Designing a minibinder for a CHC2-type zinc finger protein

How can a small protein cover a greasy patch while also satisfying the charges and exposed backbone around it? That is the problem posed by this site on a CHC2-type zinc finger domain-containing protein from Gammaproteobacteria. All structures and binding changes here come from computation, not measurement.

The target sequence: MSRLSADVLKAALPASAYYRRELPTMPHTRHAGWVDGGLCPFHDDQHRGNFRVNLDTGAFCCFSCGAKGGDILAFHQRRHGLDFPETIRDLAERFLFNGGREDE

The starting binder, 94 residues long: SIERVIRTFSRLLVDLLLPELSPSEKRRFERKAFDIGMKDPRRFARKYQNLIEYFERIEKRYAALGEIDENDENFRKQREFRELGKELIRLVRQ

The site combines helical residues, including target V8, A92 and E93, with a loop beginning at target F97. Each candidate carries mutations to the incumbent, the best binder so far.

Problem: What happens to binding in the K39A variant?

Solution: It likely stays put, and the incumbent remains. Binder K39, in helix 2, forms a salt bridge with target E102, whereas alanine has no lasting contact. That bridge seems to contribute little.

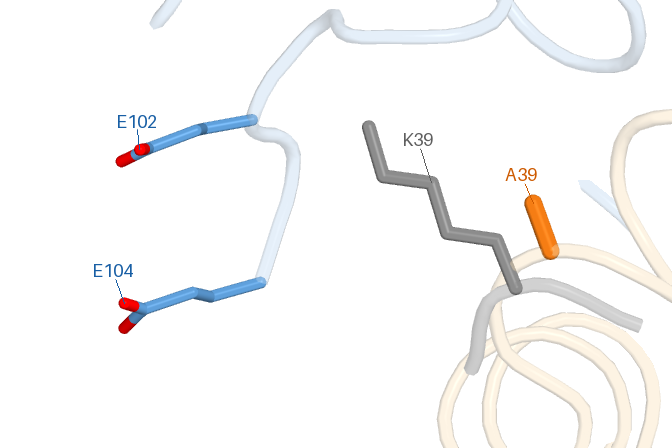
K39A near target E102 and E104, with the old side chain gray, the new one orange and target residues blue. Dashes in these pictures mark polar contacts in a single prediction; the text follows the consensus of the predictions, so the two can differ.

Problem: Does the I36Q variant bind more tightly or more loosely than the incumbent?

Solution: More tightly, by prediction, so it takes over. In helix 2, isoleucine rests against target F97 and G99. Glutamine still touches F97 and adds hydrogen bonds to the backbone of target L96 and F97, suggesting that this stretch welcomes a polar partner.

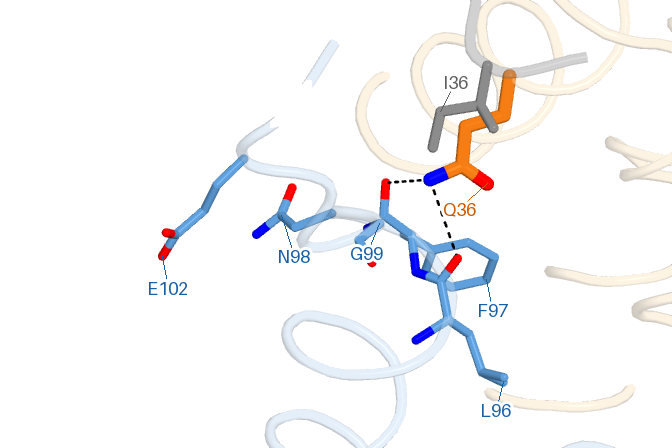
I36Q beside target L96, F97 and G99.

Problem: What do you predict Y48L and Y54L together do to target engagement?

Solution: Probably much weaker engagement, so both are discarded. In helix 3, binder position 48 loses its contact with target A12, while position 54 adds target D7 and V8 to A11. Touching more residues may not make up for losing two broad rings, though the mutations' effects cannot be separated.

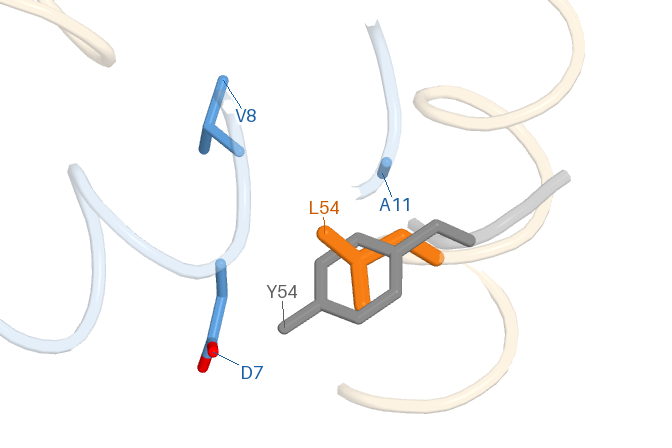
Y54L beside target D7, V8 and A11.

Problem: What would you expect if L18I and F29T were applied?

Solution: Expect weaker binding, and neither is kept. Binder loop position 18 trades target I88 for A92 and F97. In helix 2, threonine touches target F97 but, unlike phenylalanine, misses E93. The lost ring may matter, but either mutation could be responsible.

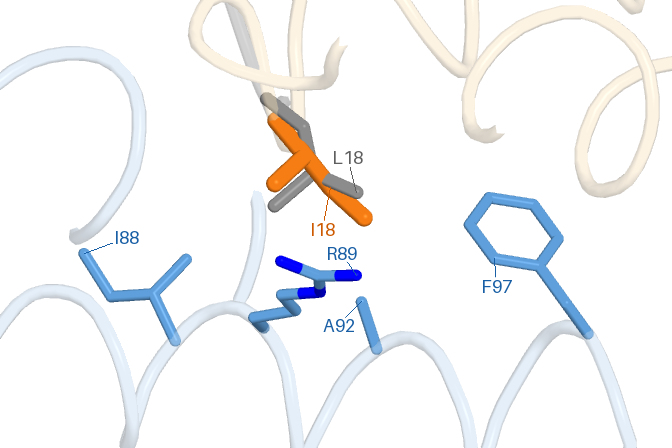
L18I among target I88, R89, A92 and F97.

Problem: After Q36H, how well does this binder bind?

Solution: Probably about as well as before, so glutamine stays. Histidine gives up the hydrogen bonds to target L96 and F97 and lies against target G99 and G100. Glycines leave room for a flat ring, which may offset the loss.

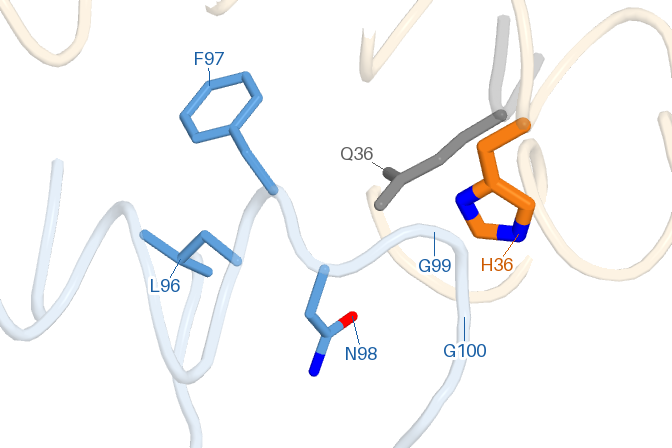
Q36H along target L96 through G100.

Problem: What happens to binding with K32R, Q36H and K39E together?

Solution: It likely goes up, and all three helix 2 mutations carry forward. Binder K32 touches target F97 and hydrogen-bonds to N98; arginine instead forms a salt bridge with target E93. Binder H36 meets target G99, and position 39 has no stable partner before or after. Since Q36H alone is neutral, the charged mutations plausibly contribute, but neither is isolated.

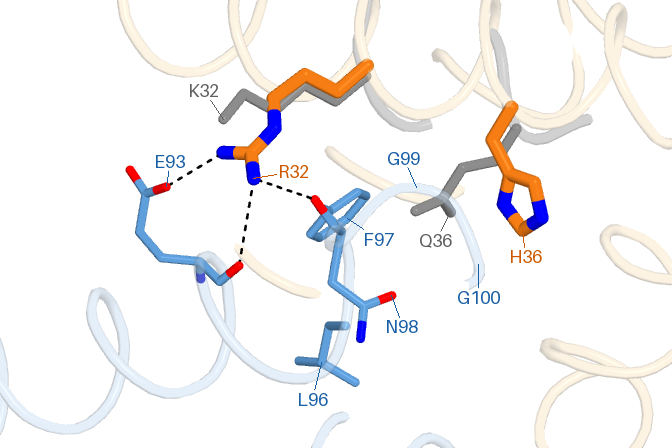
Q36H and K32R with target E93, F97, N98 and G99.

Problem: Would the F29R variant hold the target more tightly or more loosely?

Solution: More loosely, the prediction says, so phenylalanine stays. Its ring spans target A92, E93 and F97. Arginine keeps F97 and pairs with E93, but binder R28 loses its own bridge to that glutamate. The candidate apparently sacrifices aromatic packing just to swap one salt bridge for another.

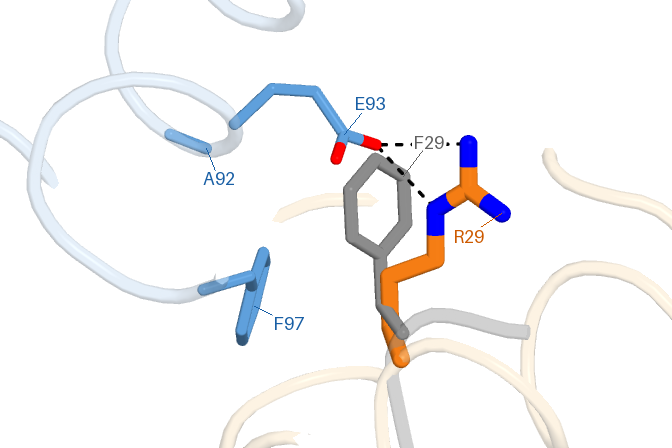
F29R facing target A92, E93 and F97.

Problem: What consequence does F55L have for target engagement?

Solution: Probably far weaker engagement, and the incumbent stands. Binder F55 reaches from helix 3 to target V8, while the shorter leucine holds no contact. Although other contacts also rearrange, this single mutation suggests that covering the valine takes a large hydrophobic side chain.

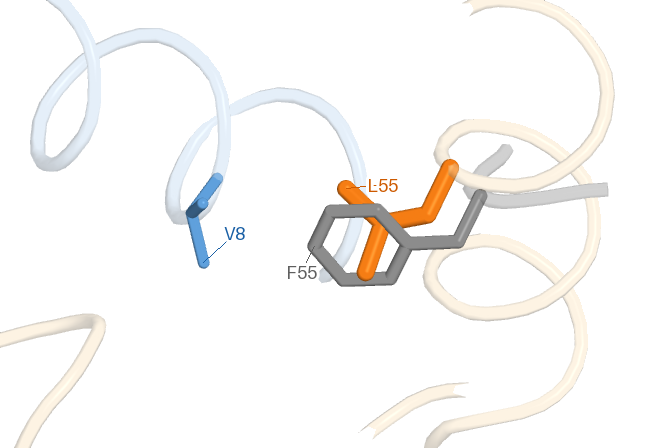
F55L opposite target V8.

Problem: What would you expect from F29L, H36A and Y48F?

Solution: Expect weaker binding, so none is adopted. Binder L29 retains only target E93, binder A36 merely grazes the target loop, and binder F48 lacks the hydroxyl that bonds to the backbone of target L96. The whole binder also shifts, making the loss hard to assign.

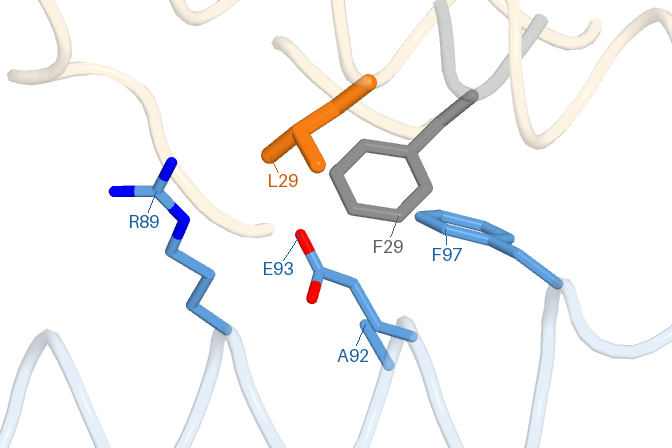
F29L near target A92, E93 and F97.

Problem: After F29Y and N50S, how well does this binder bind?

Solution: Probably better than before, and this candidate becomes the incumbent. Tyrosine preserves the ring's contacts with target A92, E93 and F97 and adds a hydrogen bond to E93. In helix 3, serine bonds to the backbone of target A11, a residue that asparagine only brushes. Binder E39 also gains a salt bridge with target R101. Either mutation, or both, may supply the benefit.

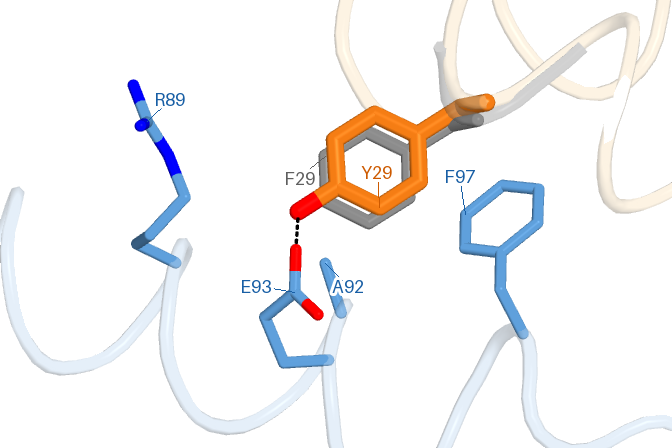
F29Y near target A92, E93 and F97.

Problem: What happens to binding with P19M and K47L?

Solution: It likely drops sharply, so both are rejected. In the binder's loop, methionine reaches target L4, where proline only skims S5. Binder K47, in helix 3, hydrogen-bonds to target N98 and the F95 backbone and pairs with target D103. Leucine keeps only packing against target L96 and G100. Losing that polar network is a plausible cause, though P19M may share the cost.

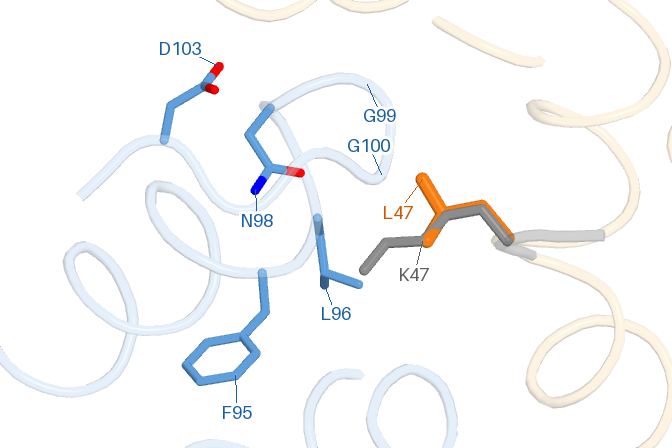
K47L among target F95, L96, N98 and D103.

Problem: With R28Y, H36Q and R46N, is binding tighter or looser?

Solution: Looser, as modelled, and the incumbent remains. Binder positions 28 and 46 lose their salt bridges to target E93 and E104, respectively, while glutamine moves position 36 from target G99 to F97. Given the earlier tie between glutamine and histidine, the lost positive charges are the likelier explanation.

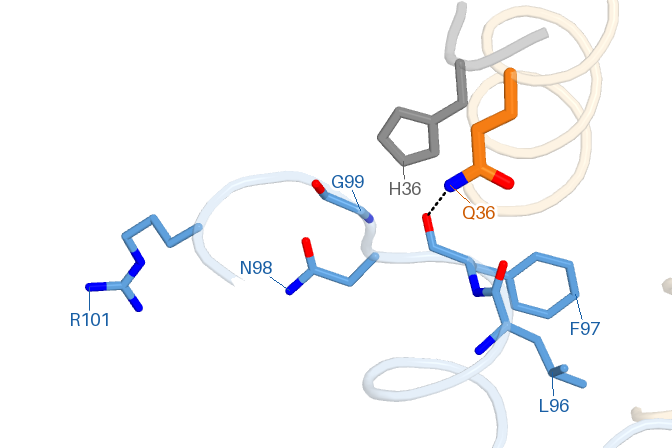
H36Q beside target F97, N98 and G99.

Problem: How do you predict Y29W, R32K and Y48V affect engagement?

Solution: Probably much weaker engagement, so none survives. Tryptophan adds contact with target L96 but forfeits the hydrogen bond to E93. Lysine touches target F97 without arginine's salt bridge or backbone bonds, and valine loses tyrosine's bond to the target L96 backbone. Each mutation removes polar contacts, so all may contribute.

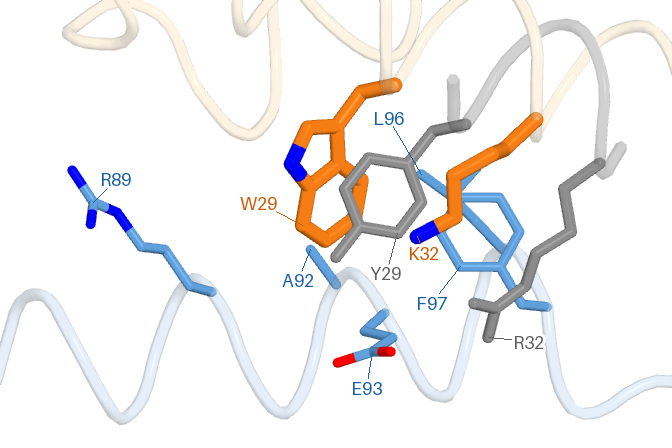
Y29W and R32K with target E93, L96 and F97.

Problem: What would you expect from H36A alone?

Solution: Expect weaker binding, which leaves histidine in place. Alanine still touches target G99 but loses the hydrogen bond to its backbone and the contact with target N98. Position 36 seems to need both reach and polarity, which glutamine and histidine offer.

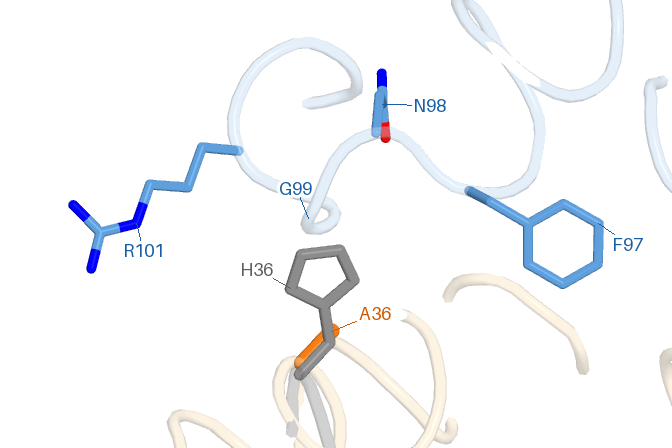
H36A beside target F97, N98 and G99.

Problem: After R32H and E39Q, how well does this binder bind?

Solution: Probably less well than before, so both are dropped. Histidine, shorter and mostly uncharged, loses arginine's bonds to target E93 and F97. Neutral glutamine loses the salt bridge to target R101. Poorer charge matching at either position could explain the decline.

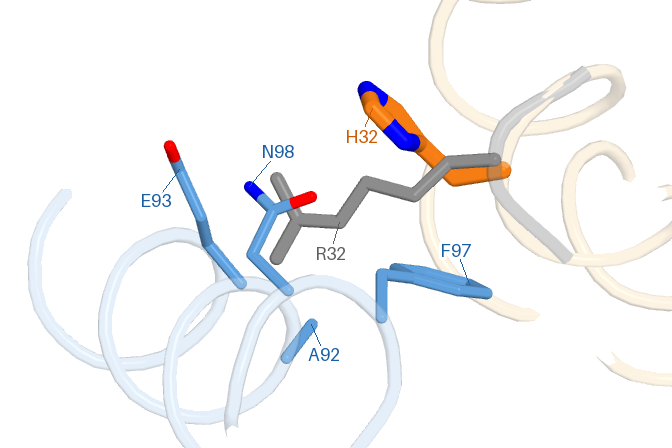
R32H near target E93, F97 and N98.

Problem: What happens to binding with L17Y, H36D and L51M?

Solution: It likely falls steeply, and the incumbent holds. Binder L17, in helix 1, and L51, in helix 3, both cover target V8 and A12, while binder H36 meets the loop. The candidate cannot be placed reliably on the target, so its contacts offer no explanation. Crowding by tyrosine is only a guess.

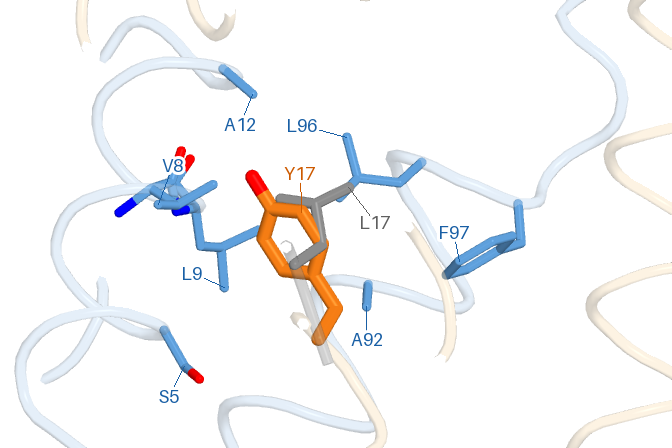
L17Y with target V8, L9, A12 and F97.

Problem: Do L16E and Y29N make binding tighter or looser?

Solution: Far looser, by prediction, so neither is kept. In helix 1, glutamate gains hydrogen bonds to target S5, where leucine scarcely reaches V8. However, binder N29 retains only target F97, and binder L17 leaves target L9, A12 and F97. The new bonds apparently cannot repay the disturbed packing.

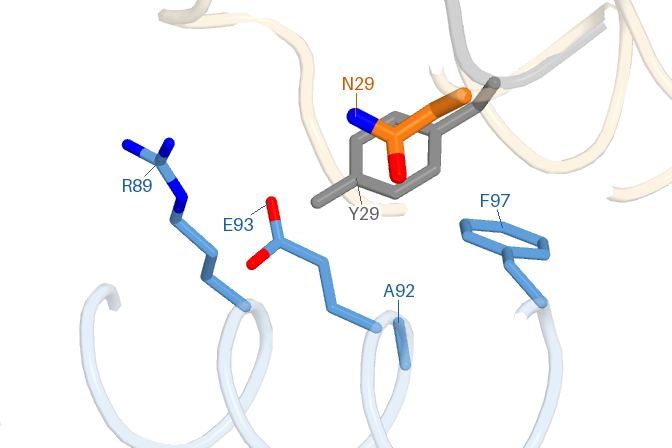
Y29N facing target A92, E93 and F97.

The best design overall is the incumbent established by F29Y and N50S. It differs from the start by F29Y, K32R, I36H, K39E and N50S, and is predicted to bind far better, with a confidently modelled interface.

Its sequence: SIERVIRTFSRLLVDLLLPELSPSEKRRYERRAFDHGMEDPRRFARKYQSLIEYFERIEKRYAALGEIDENDENFRKQREFRELGKELIRLVRQ

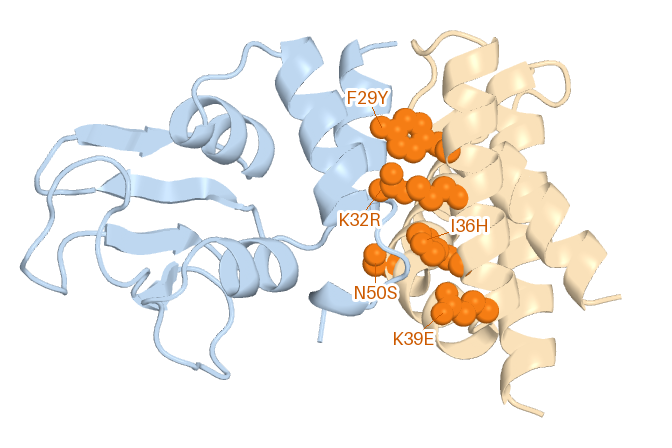
The final complex, with the target pale blue, the binder pale orange and side chains that differ from the start as orange spheres.

What, then, does this target want? The predictions favor hydrophobic cover for target V8, supplied by binder L17, L51, Y54 and notably F55, and for target F97, supplied by binder L13, V14, L17, L18 and Y29. At binder position 29, tyrosine offers both a ring and a hydrogen bond to target E93.

Around that core, they favor side chains that bond to the target's backbone: R32, histidine or glutamine at 36, K47, Y48 and perhaps S50. They also favor matched charges, with binder R28 and R32 facing target E93, binder K47 and R46 facing target D103 and E104, and binder E39 facing target R101, although this evidence comes from combined mutations.

The clearest things to avoid, according to the predictions, are shrinking binder positions 55 or 36 and trading the ring at 29 for a charge. A new contact is worth having only if it repays the packing and bonds it displaces.